# Side-chain edits in a minibinder against THEM4

The target is acyl-coenzyme A thioesterase THEM4 from an Actinomycetes bacterium.

Target sequence: MYSEEDSSLADLGTALRALQNAATGTSAPLEVAAEVAEAINKITELLRPFNCPVESLGRDFDTYVRARAAHTLQPIFHELHREKNESVEFSVRFAMFHRNPFGQVHGGAIAMMFDSSIARLGLDGEKRFLTANLSVDYRAAAPIDVDLIVKIRVARSEGRKRFIEGELSNGDVLIAEVHALFIEARS

Starting binder sequence: MTKEERLKKAFKTFKIDLIIEGGFTEEEQKDENNVDDVRERFVDIILFFYGGEYTVKDIEDYYDENR

Predicted complex (target, then binder):
């Protein structure tokens, strides 16, 4: 059932990530940069007629997947383990596009990754959860271009509240910890 | 779009999403060792987005007939 046409969404996301990484900190001569900008503008014009209205994005599964496939602010996720309604574990890979000025993963990118990881845990049920609080403690520098492990778990549930804990690590090195509160959305 | 057409489209989208983020290649999706996990994930996703339109049985039957 798989075909090249079925993979085109994944290919678009991959190509966009490659472009953004190549552009980040490029030493290209200004004339080459101008040519690249022109080409990117033409590509943007190709997509513009197919823009999803803001109010429609994520309302159904198709637009949800389309949004995630091109959401390059997030690292690449690969799910390693899931216990329904209890925990999830991913490998995550940040790239040049996510660097801070010192060559490590930007702290904001780590925070966004945690929020998204917790949201992915929330796909286990019929109910939507909203972030009420996200608190991140940074313990060590995070390298780019390395598979890092994120573990997310529900520490406690109280009615509509889910108290979340998690960690980002590089092998035995703890990079960051998260404590979060997610609230079930009213229907 | 009919109820059946929506599920068919969702299943096609699901297979793409498994490749993008789910950690299941097309070959792994067909592996009998993964079938129960993949079916459960499909059920969970359909209930999350379309829960009022399908029963678990509707979704599982579709998965089993079309995987």
């Amino acid at each position: 059932m798989y075909s090249e046409e079925d993979s085109s969404l994944a290919d678009l996301g991959t190509a966009l990530r490659a472009l953004q990484n190549a552009a980040t900190g490029t030493s290209a001569p200004l004339e080459v940069a101008a040519e690249v900008a022109e080409a990117i503008n033409k590509i943007t014009e190709l997509l513009r007629p197919f823009n999803c209205p803001v109010e429609s994005l994520g309302r159904d599964f198709d637009t949800y997947v389309r949004a995630r496939a091109a959401h390059t602010l997030q690292p690449i996720f690969h799910e390693l383990h899931r216990e329904k309604n209890e925990s999830v574990e991913f490998s995550v890979r940040f790239a040049m596009f996510h660097r801070n000025p010192f060559g490590q993963v930007h702290g904001g990118a780590i925070a966004m990754m945690f929020d998204s990881s917790i949201a992915r845990l929330g796909l286990d049920g019929e109910k939507r959860f909203l972030t009420a609080n996200l608190s991140v403690d940074y313990r060590a520098a995070a390298p780019i271009d390395v598979d890092l492990i994120v573990k997310i778990r529900v520490a406690r549930s109280e009615g509509r509240k889910r108290f979340i804990e998690g960690e980002l690590s590089n092998g035995d090195v703890l990079i960051a910890e998260v404590h979060a509160l997610f609230i079930e959305a009213r229907s | 779009m009919t109820k059946e057409e929506r599920l068919k489209k969702a299943f096609k989208t699901f297979k793409i999403d498994l490749i993008i983020e789910g950690g299941f290649t097309e070959e792994e999706q067909k592996d009998e060792n993964n079938v129960d996990d993949v079916r459960e994930r499909f059920v969970d996703i359909i209930l999350f987005f379309y829960g009022g339109e399908y029963t678990v049985k509707d979704i599982e039957d579709y998965y089993d007939e079309n995987r």

All structures and changes in binding described here are computed predictions, and none has been checked by measurement.

## Variant 1

The edit p.Gln29Met is predicted to be harmless but brings no gain. Neither glutamine nor methionine at this position in binder helix 2 makes steady contact with the target. The parent sequence, the best design so far, remains the starting binder.

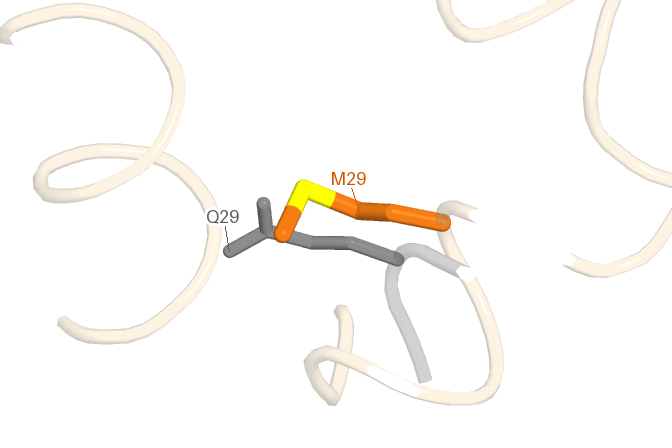
The p.Gln29Met site has no target residue close enough to draw; close-ups show old side chains in gray, new ones in orange and target residues in blue. Here and below, any dashes link polar atoms that lie close in one sampled model; the text counts only contacts that most of the models share.

## Variant 2

With p.Lys9Arg + p.Tyr50Phe, predicted binding is essentially unchanged. In binder helix 1, Lys9 rests against target Asp62, whereas arginine forms salt bridges with both Asp62 and Glu5. In helix 3, Phe50 still contacts target Phe61 but, lacking a hydroxyl, gives up the hydrogen bond to its backbone. Gain and loss may cancel, and neither edit is kept.

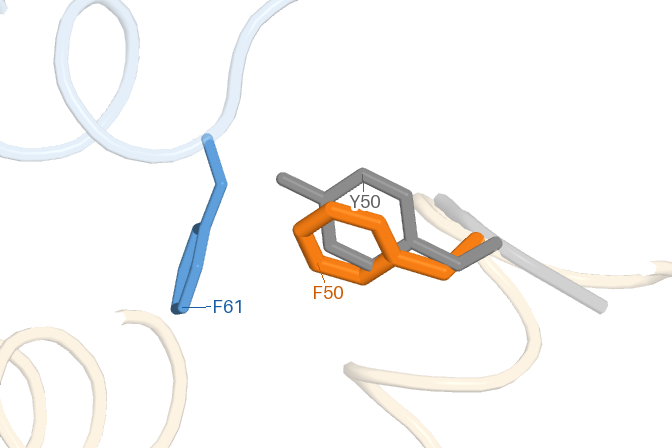
The p.Tyr50Phe edit beside target Phe61, with the old binder overlaid on the new pose.

## Variant 3

The pair p.Asp17Arg + p.Ile45Leu is expected to reduce affinity and is discarded. In the parent sequence, binder Asp17 and Ile45 both touch target Phe61, and Asp17 also forms a salt bridge with target Arg68. Placing arginine near that positive charge could cause repulsion, but the variant cannot be reliably positioned on the target, so the explanation is tentative.

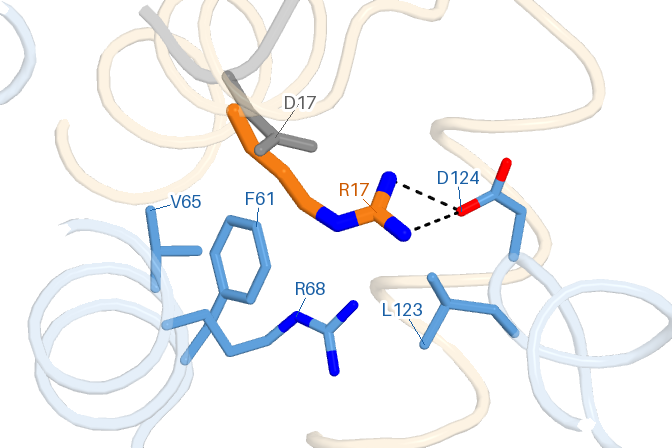
The p.Asp17Arg edit with target Phe61, Val65, Arg68, Leu123 and Asp124.

## Variant 4

The edit p.Val38Met is predicted to boost binding and enters the parent sequence. Neither side chain at this helix 3 position steadily touches the target, so any effect is presumably indirect. Elsewhere, binder Glu21 gains a backbone hydrogen bond to target Arg120, while binder Gly22 and Phe24 engage target Glu79. The longer methionine may shift how the binder's helices sit.

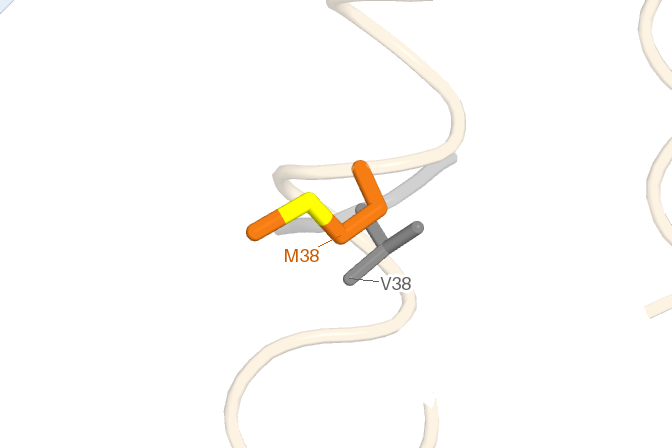
The p.Val38Met site, with no target residue within drawing range.

## Variant 5

A binder carrying p.Lys9Leu + p.Tyr63Phe is predicted to bind worse. Leu9 lies against target Asp62 as lysine did, and position 63 in binder helix 4 stays out of steady contact. The interactions with target Arg120 and Glu79 gained in variant 4 disappear, although the local contacts do not show why. Both edits are dropped.

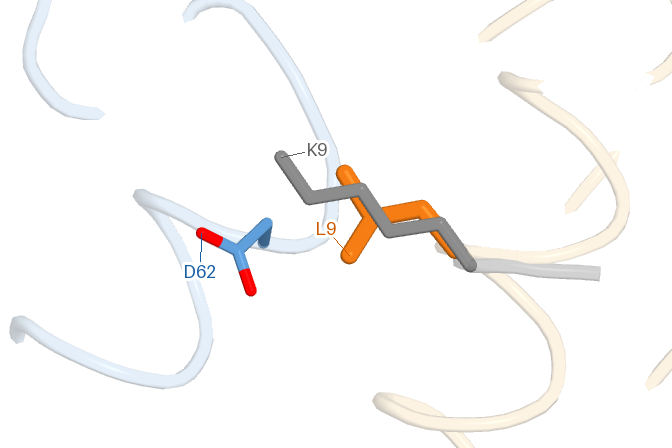
The p.Lys9Leu edit next to target Asp62.

## Variant 6

Together, p.Lys15Ile + p.Leu47Phe are predicted to diminish binding sharply, and the parent sequence stands. Binder Ile15 gains contact with target Tyr2, but Phe47 loses leucine's faint contact with target Glu126. The neighboring binder Phe48 also separates from target Gly125 and Glu126. Disturbing this loop contact may contribute, though such modest changes hardly explain so large a decline.

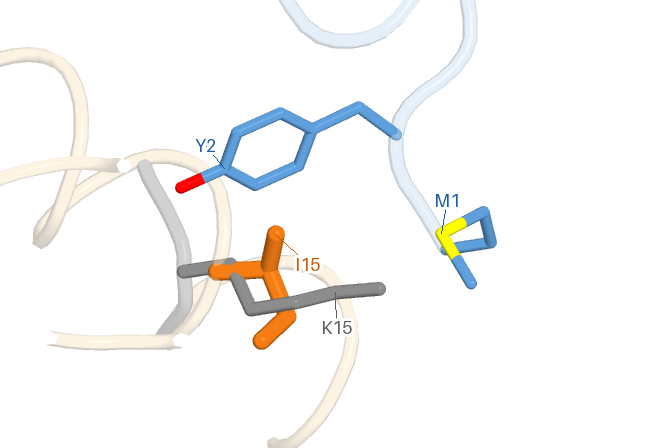
The p.Lys15Ile edit near target Met1 and Tyr2.

## Variant 7

The combination p.Asp17Tyr + p.Glu26Pro is expected to enhance affinity and is carried forward. Binder Tyr17 surrenders the salt bridge to target Arg68 but nestles against Phe61, Tyr64 and Val65, a largely nonpolar surface well suited to an aromatic ring. Pro26, in binder helix 2, loses glutamate's contact and hydrogen bond with target Tyr2. Better packing at position 17 is a plausible cause, but neither edit is tested alone.

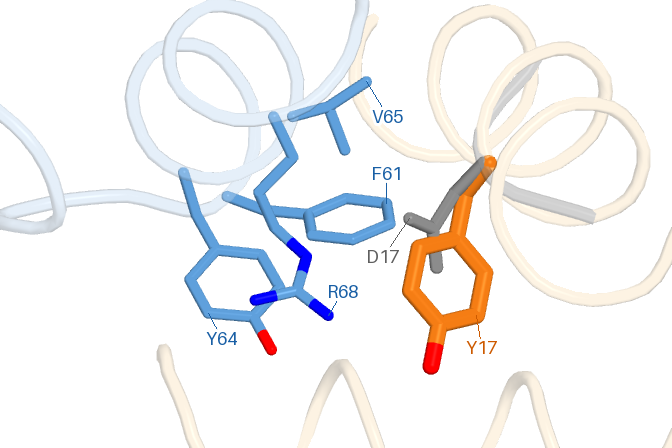
The p.Asp17Tyr edit among target Phe61, Tyr64, Val65 and Arg68.

## Variant 8

Adding p.Gly23Ile + p.Gln29Met is predicted to be helpful, and both join the parent sequence. In a binder loop, Ile23 trades glycine's backbone hydrogen bond to target His78 for a glancing contact with Glu79. Binder Met29 now meets target Tyr2, as do binder Ile19 and Pro26, forming a nonpolar cluster. Since Met29 made no difference in variant 1, the gain may come from Ile23 or from methionine's changed surroundings.

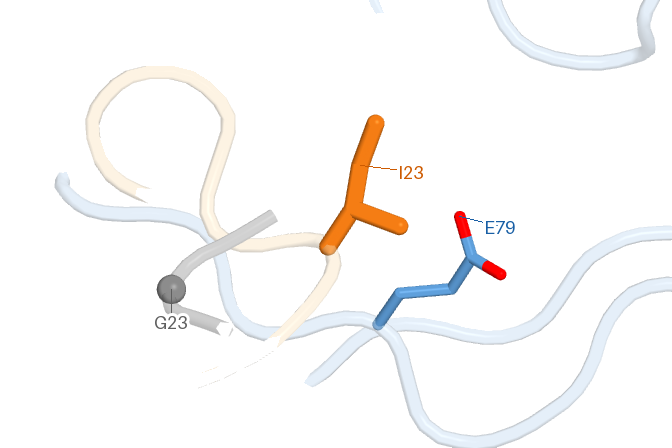
The p.Gly23Ile edit near target Glu79, with the old binder superimposed on the new pose.

## Variant 9

The triple edit p.Phe14Thr + p.Phe49Met + p.Tyr50Gln is predicted to be very harmful. All three original binder rings lie against target Phe61. Thr14 and Gln50 only graze it, and the hydrogen bond from position 50 to its backbone is gone. Met49 retains target Phe61 and Tyr64 but loses Asp60. Dismantling this aromatic cluster probably outweighs the new salt bridges elsewhere, and the edits are rejected.

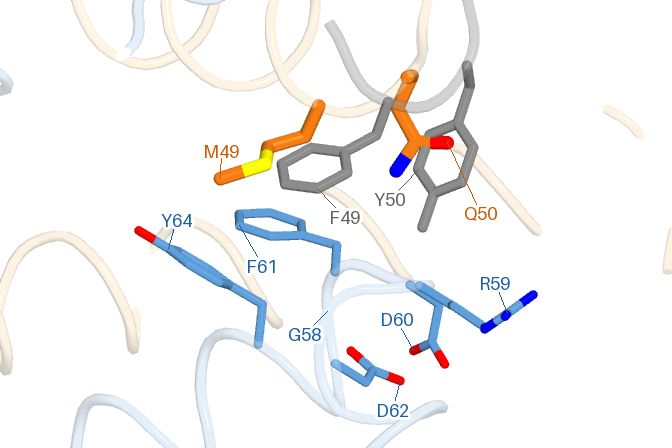
The edits p.Phe49Met + p.Tyr50Gln with target Gly58 through Asp62 and Tyr64.

## Variant 10

Predicted affinity stays about level with p.Lys30Arg. The exchange preserves a positive charge in binder helix 2, and neither side chain makes lasting contact with the target. The parent sequence keeps lysine.

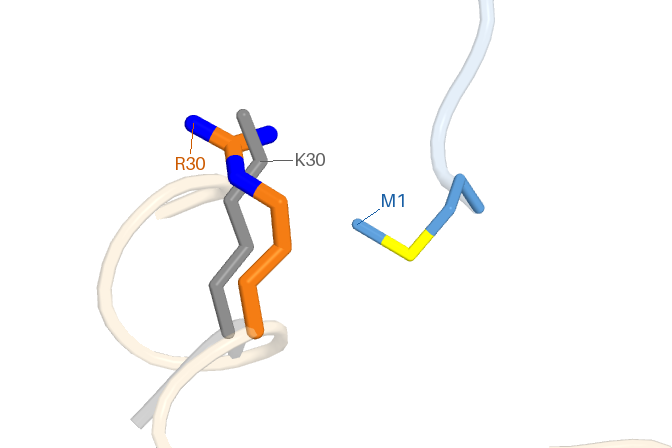
The p.Lys30Arg edit near target Met1.

## Variant 11

The edits p.Phe48Arg + p.Phe49Leu are predicted to diminish binding and are not retained. Binder Phe48 lies along target Glu126, Lys127 and Arg128; arginine instead donates hydrogen bonds to the backbone of target Asp124 and Gly125. Leu49 keeps only target Phe61, losing Asp60 and Tyr64, and binder Tyr50 loses its hold on Phe61. The new polar bonds appear not to repay the lost ring contacts.

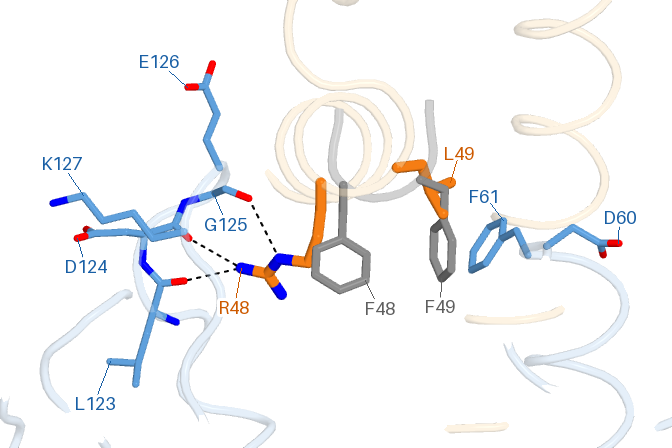
The edits p.Phe48Arg + p.Phe49Leu with target Asp60, Phe61 and Leu123 through Lys127.

## Variant 12

Introducing p.Ile20Tyr + p.Phe48Tyr is expected to reduce affinity, so the parent sequence is unchanged. Binder Tyr20 keeps isoleucine's contacts with target Ala10 and Ala69 and adds a hydrogen bond to the Ala69 backbone. Tyr48 stays on the same target segment as phenylalanine. However, binder Ile16 leaves target Leu9, and binder Pro26 and Met29 leave target Tyr2. The bulky ring at position 20 may be nudging its neighbors away.

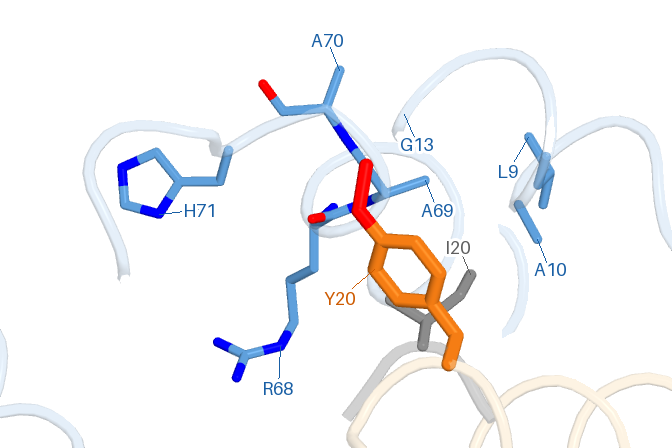
The p.Ile20Tyr edit with target Leu9, Ala10, Gly13 and Arg68 through His71.

## Variant 13

The pair p.Ile19Arg + p.Ile20Asn is predicted to be harmless, without improving on the parent sequence, and is set aside. Binder Arg19 leaves target Tyr2 and brushes Ser7 and Ala10. Asn20 keeps target Ala10 but loses Ala69. This part of helix 1 seems to tolerate polar residues, so size may matter more than hydrophobicity at position 20.

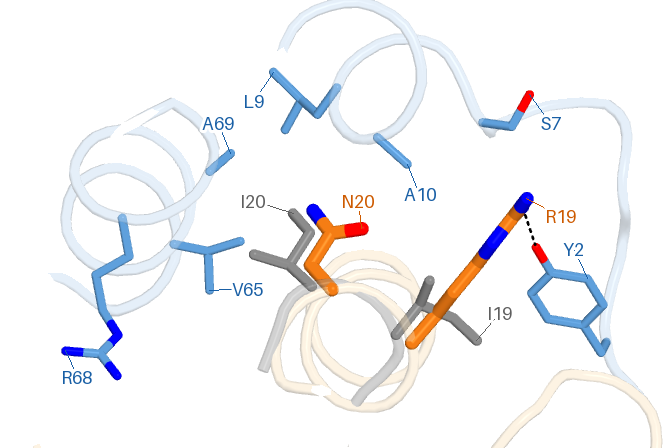
The edits p.Ile19Arg + p.Ile20Asn with target Tyr2, Ser7, Leu9, Ala10, Val65, Arg68 and Ala69.

## Variant 14

With p.Ile19Arg + p.Phe48Tyr, the binder is predicted to bind about as well as before, and neither edit is adopted. Binder Arg19 moves from target Tyr2 to Ala10. Tyr48 covers target Gly125 through Arg128, with hydrogen bonds at both ends. This tolerance points toward Tyr20 as the liability in variant 12, though not conclusively, and the Tyr2 contacts of binder Pro26 and Met29 vanish here too without a net penalty.

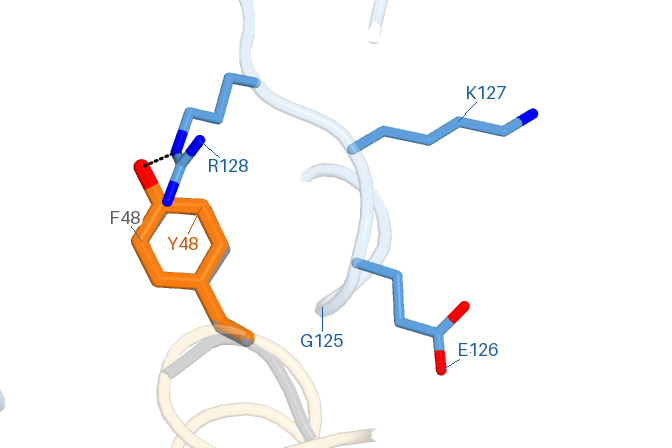
The p.Phe48Tyr edit along target Gly125, Glu126, Lys127 and Arg128.

## Variant 15

The set p.Lys9Leu + p.Ile16His + p.Leu47Lys is predicted to boost binding and is kept. Binder His16 preserves isoleucine's contacts with target Asp6 and Leu9 while adding a hydrogen bond to the Asp6 backbone. Binder Leu9 still touches target Asp62, and Lys47 only skims target Glu126, although their charges are complementary. Binder Phe11 and Phe14 also gain target Met1. Histidine's blend of packing and polarity may help, but the three contributions cannot be separated.

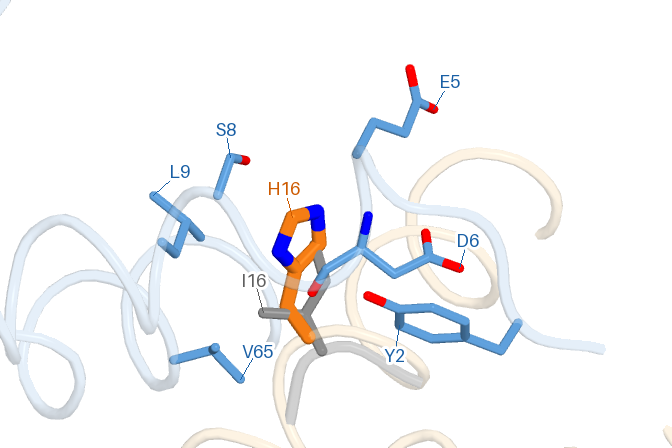
The p.Ile16His edit with target Tyr2, Glu5, Asp6, Ser8, Leu9 and Val65.

## The resulting design

Variant 15 is the best design overall. It has a confidently modelled interface and is predicted to bind far better than the starting binder. It carries p.Lys9Leu + p.Ile16His + p.Asp17Tyr + p.Gly23Ile + p.Glu26Pro + p.Gln29Met + p.Val38Met + p.Leu47Lys.

Final binder sequence: MTKEERLKLAFKTFKHYLIIEGIFTPEEMKDENNVDDMRERFVDIIKFFYGGEYTVKDIEDYYDENR

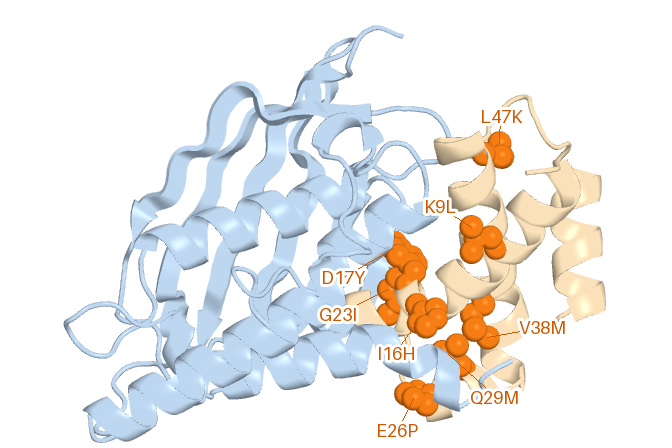
The final complex, with the target in pale blue, the binder in pale orange and side chains that differ from the start as orange spheres.

## What this target wants from a binder

The predictions favor an aromatic cluster around target Phe61, built from binder Phe14, Tyr17, Phe49 and Tyr50 and supported by Thr13 and Ile45. They also favor a ring, phenylalanine or tyrosine, at binder position 48 against target Gly125 through Arg128.

At the target's N-terminal end, the favored design places His16 against target Asp6 and Leu9, a medium-sized side chain at position 20 beside target Ala10, and nonpolar Pro26, Met29 and Met38 against target Met1 or Tyr2. Salt bridges complete the modelled interface, though not all are probed: binder Lys15 with target Asp6, Glu21 with Arg68 and Arg120, Arg41 with Glu79, and Asp44 with Lys84.

The predictions disfavor replacing the rings at binder positions 14 and 48 to 50 with nonaromatic residues. They also caution against arginine at 17, a bulky ring at 20, and isoleucine at 15 combined with phenylalanine at 47. Each of these warnings rests on combined edits, so the individual costs remain uncertain.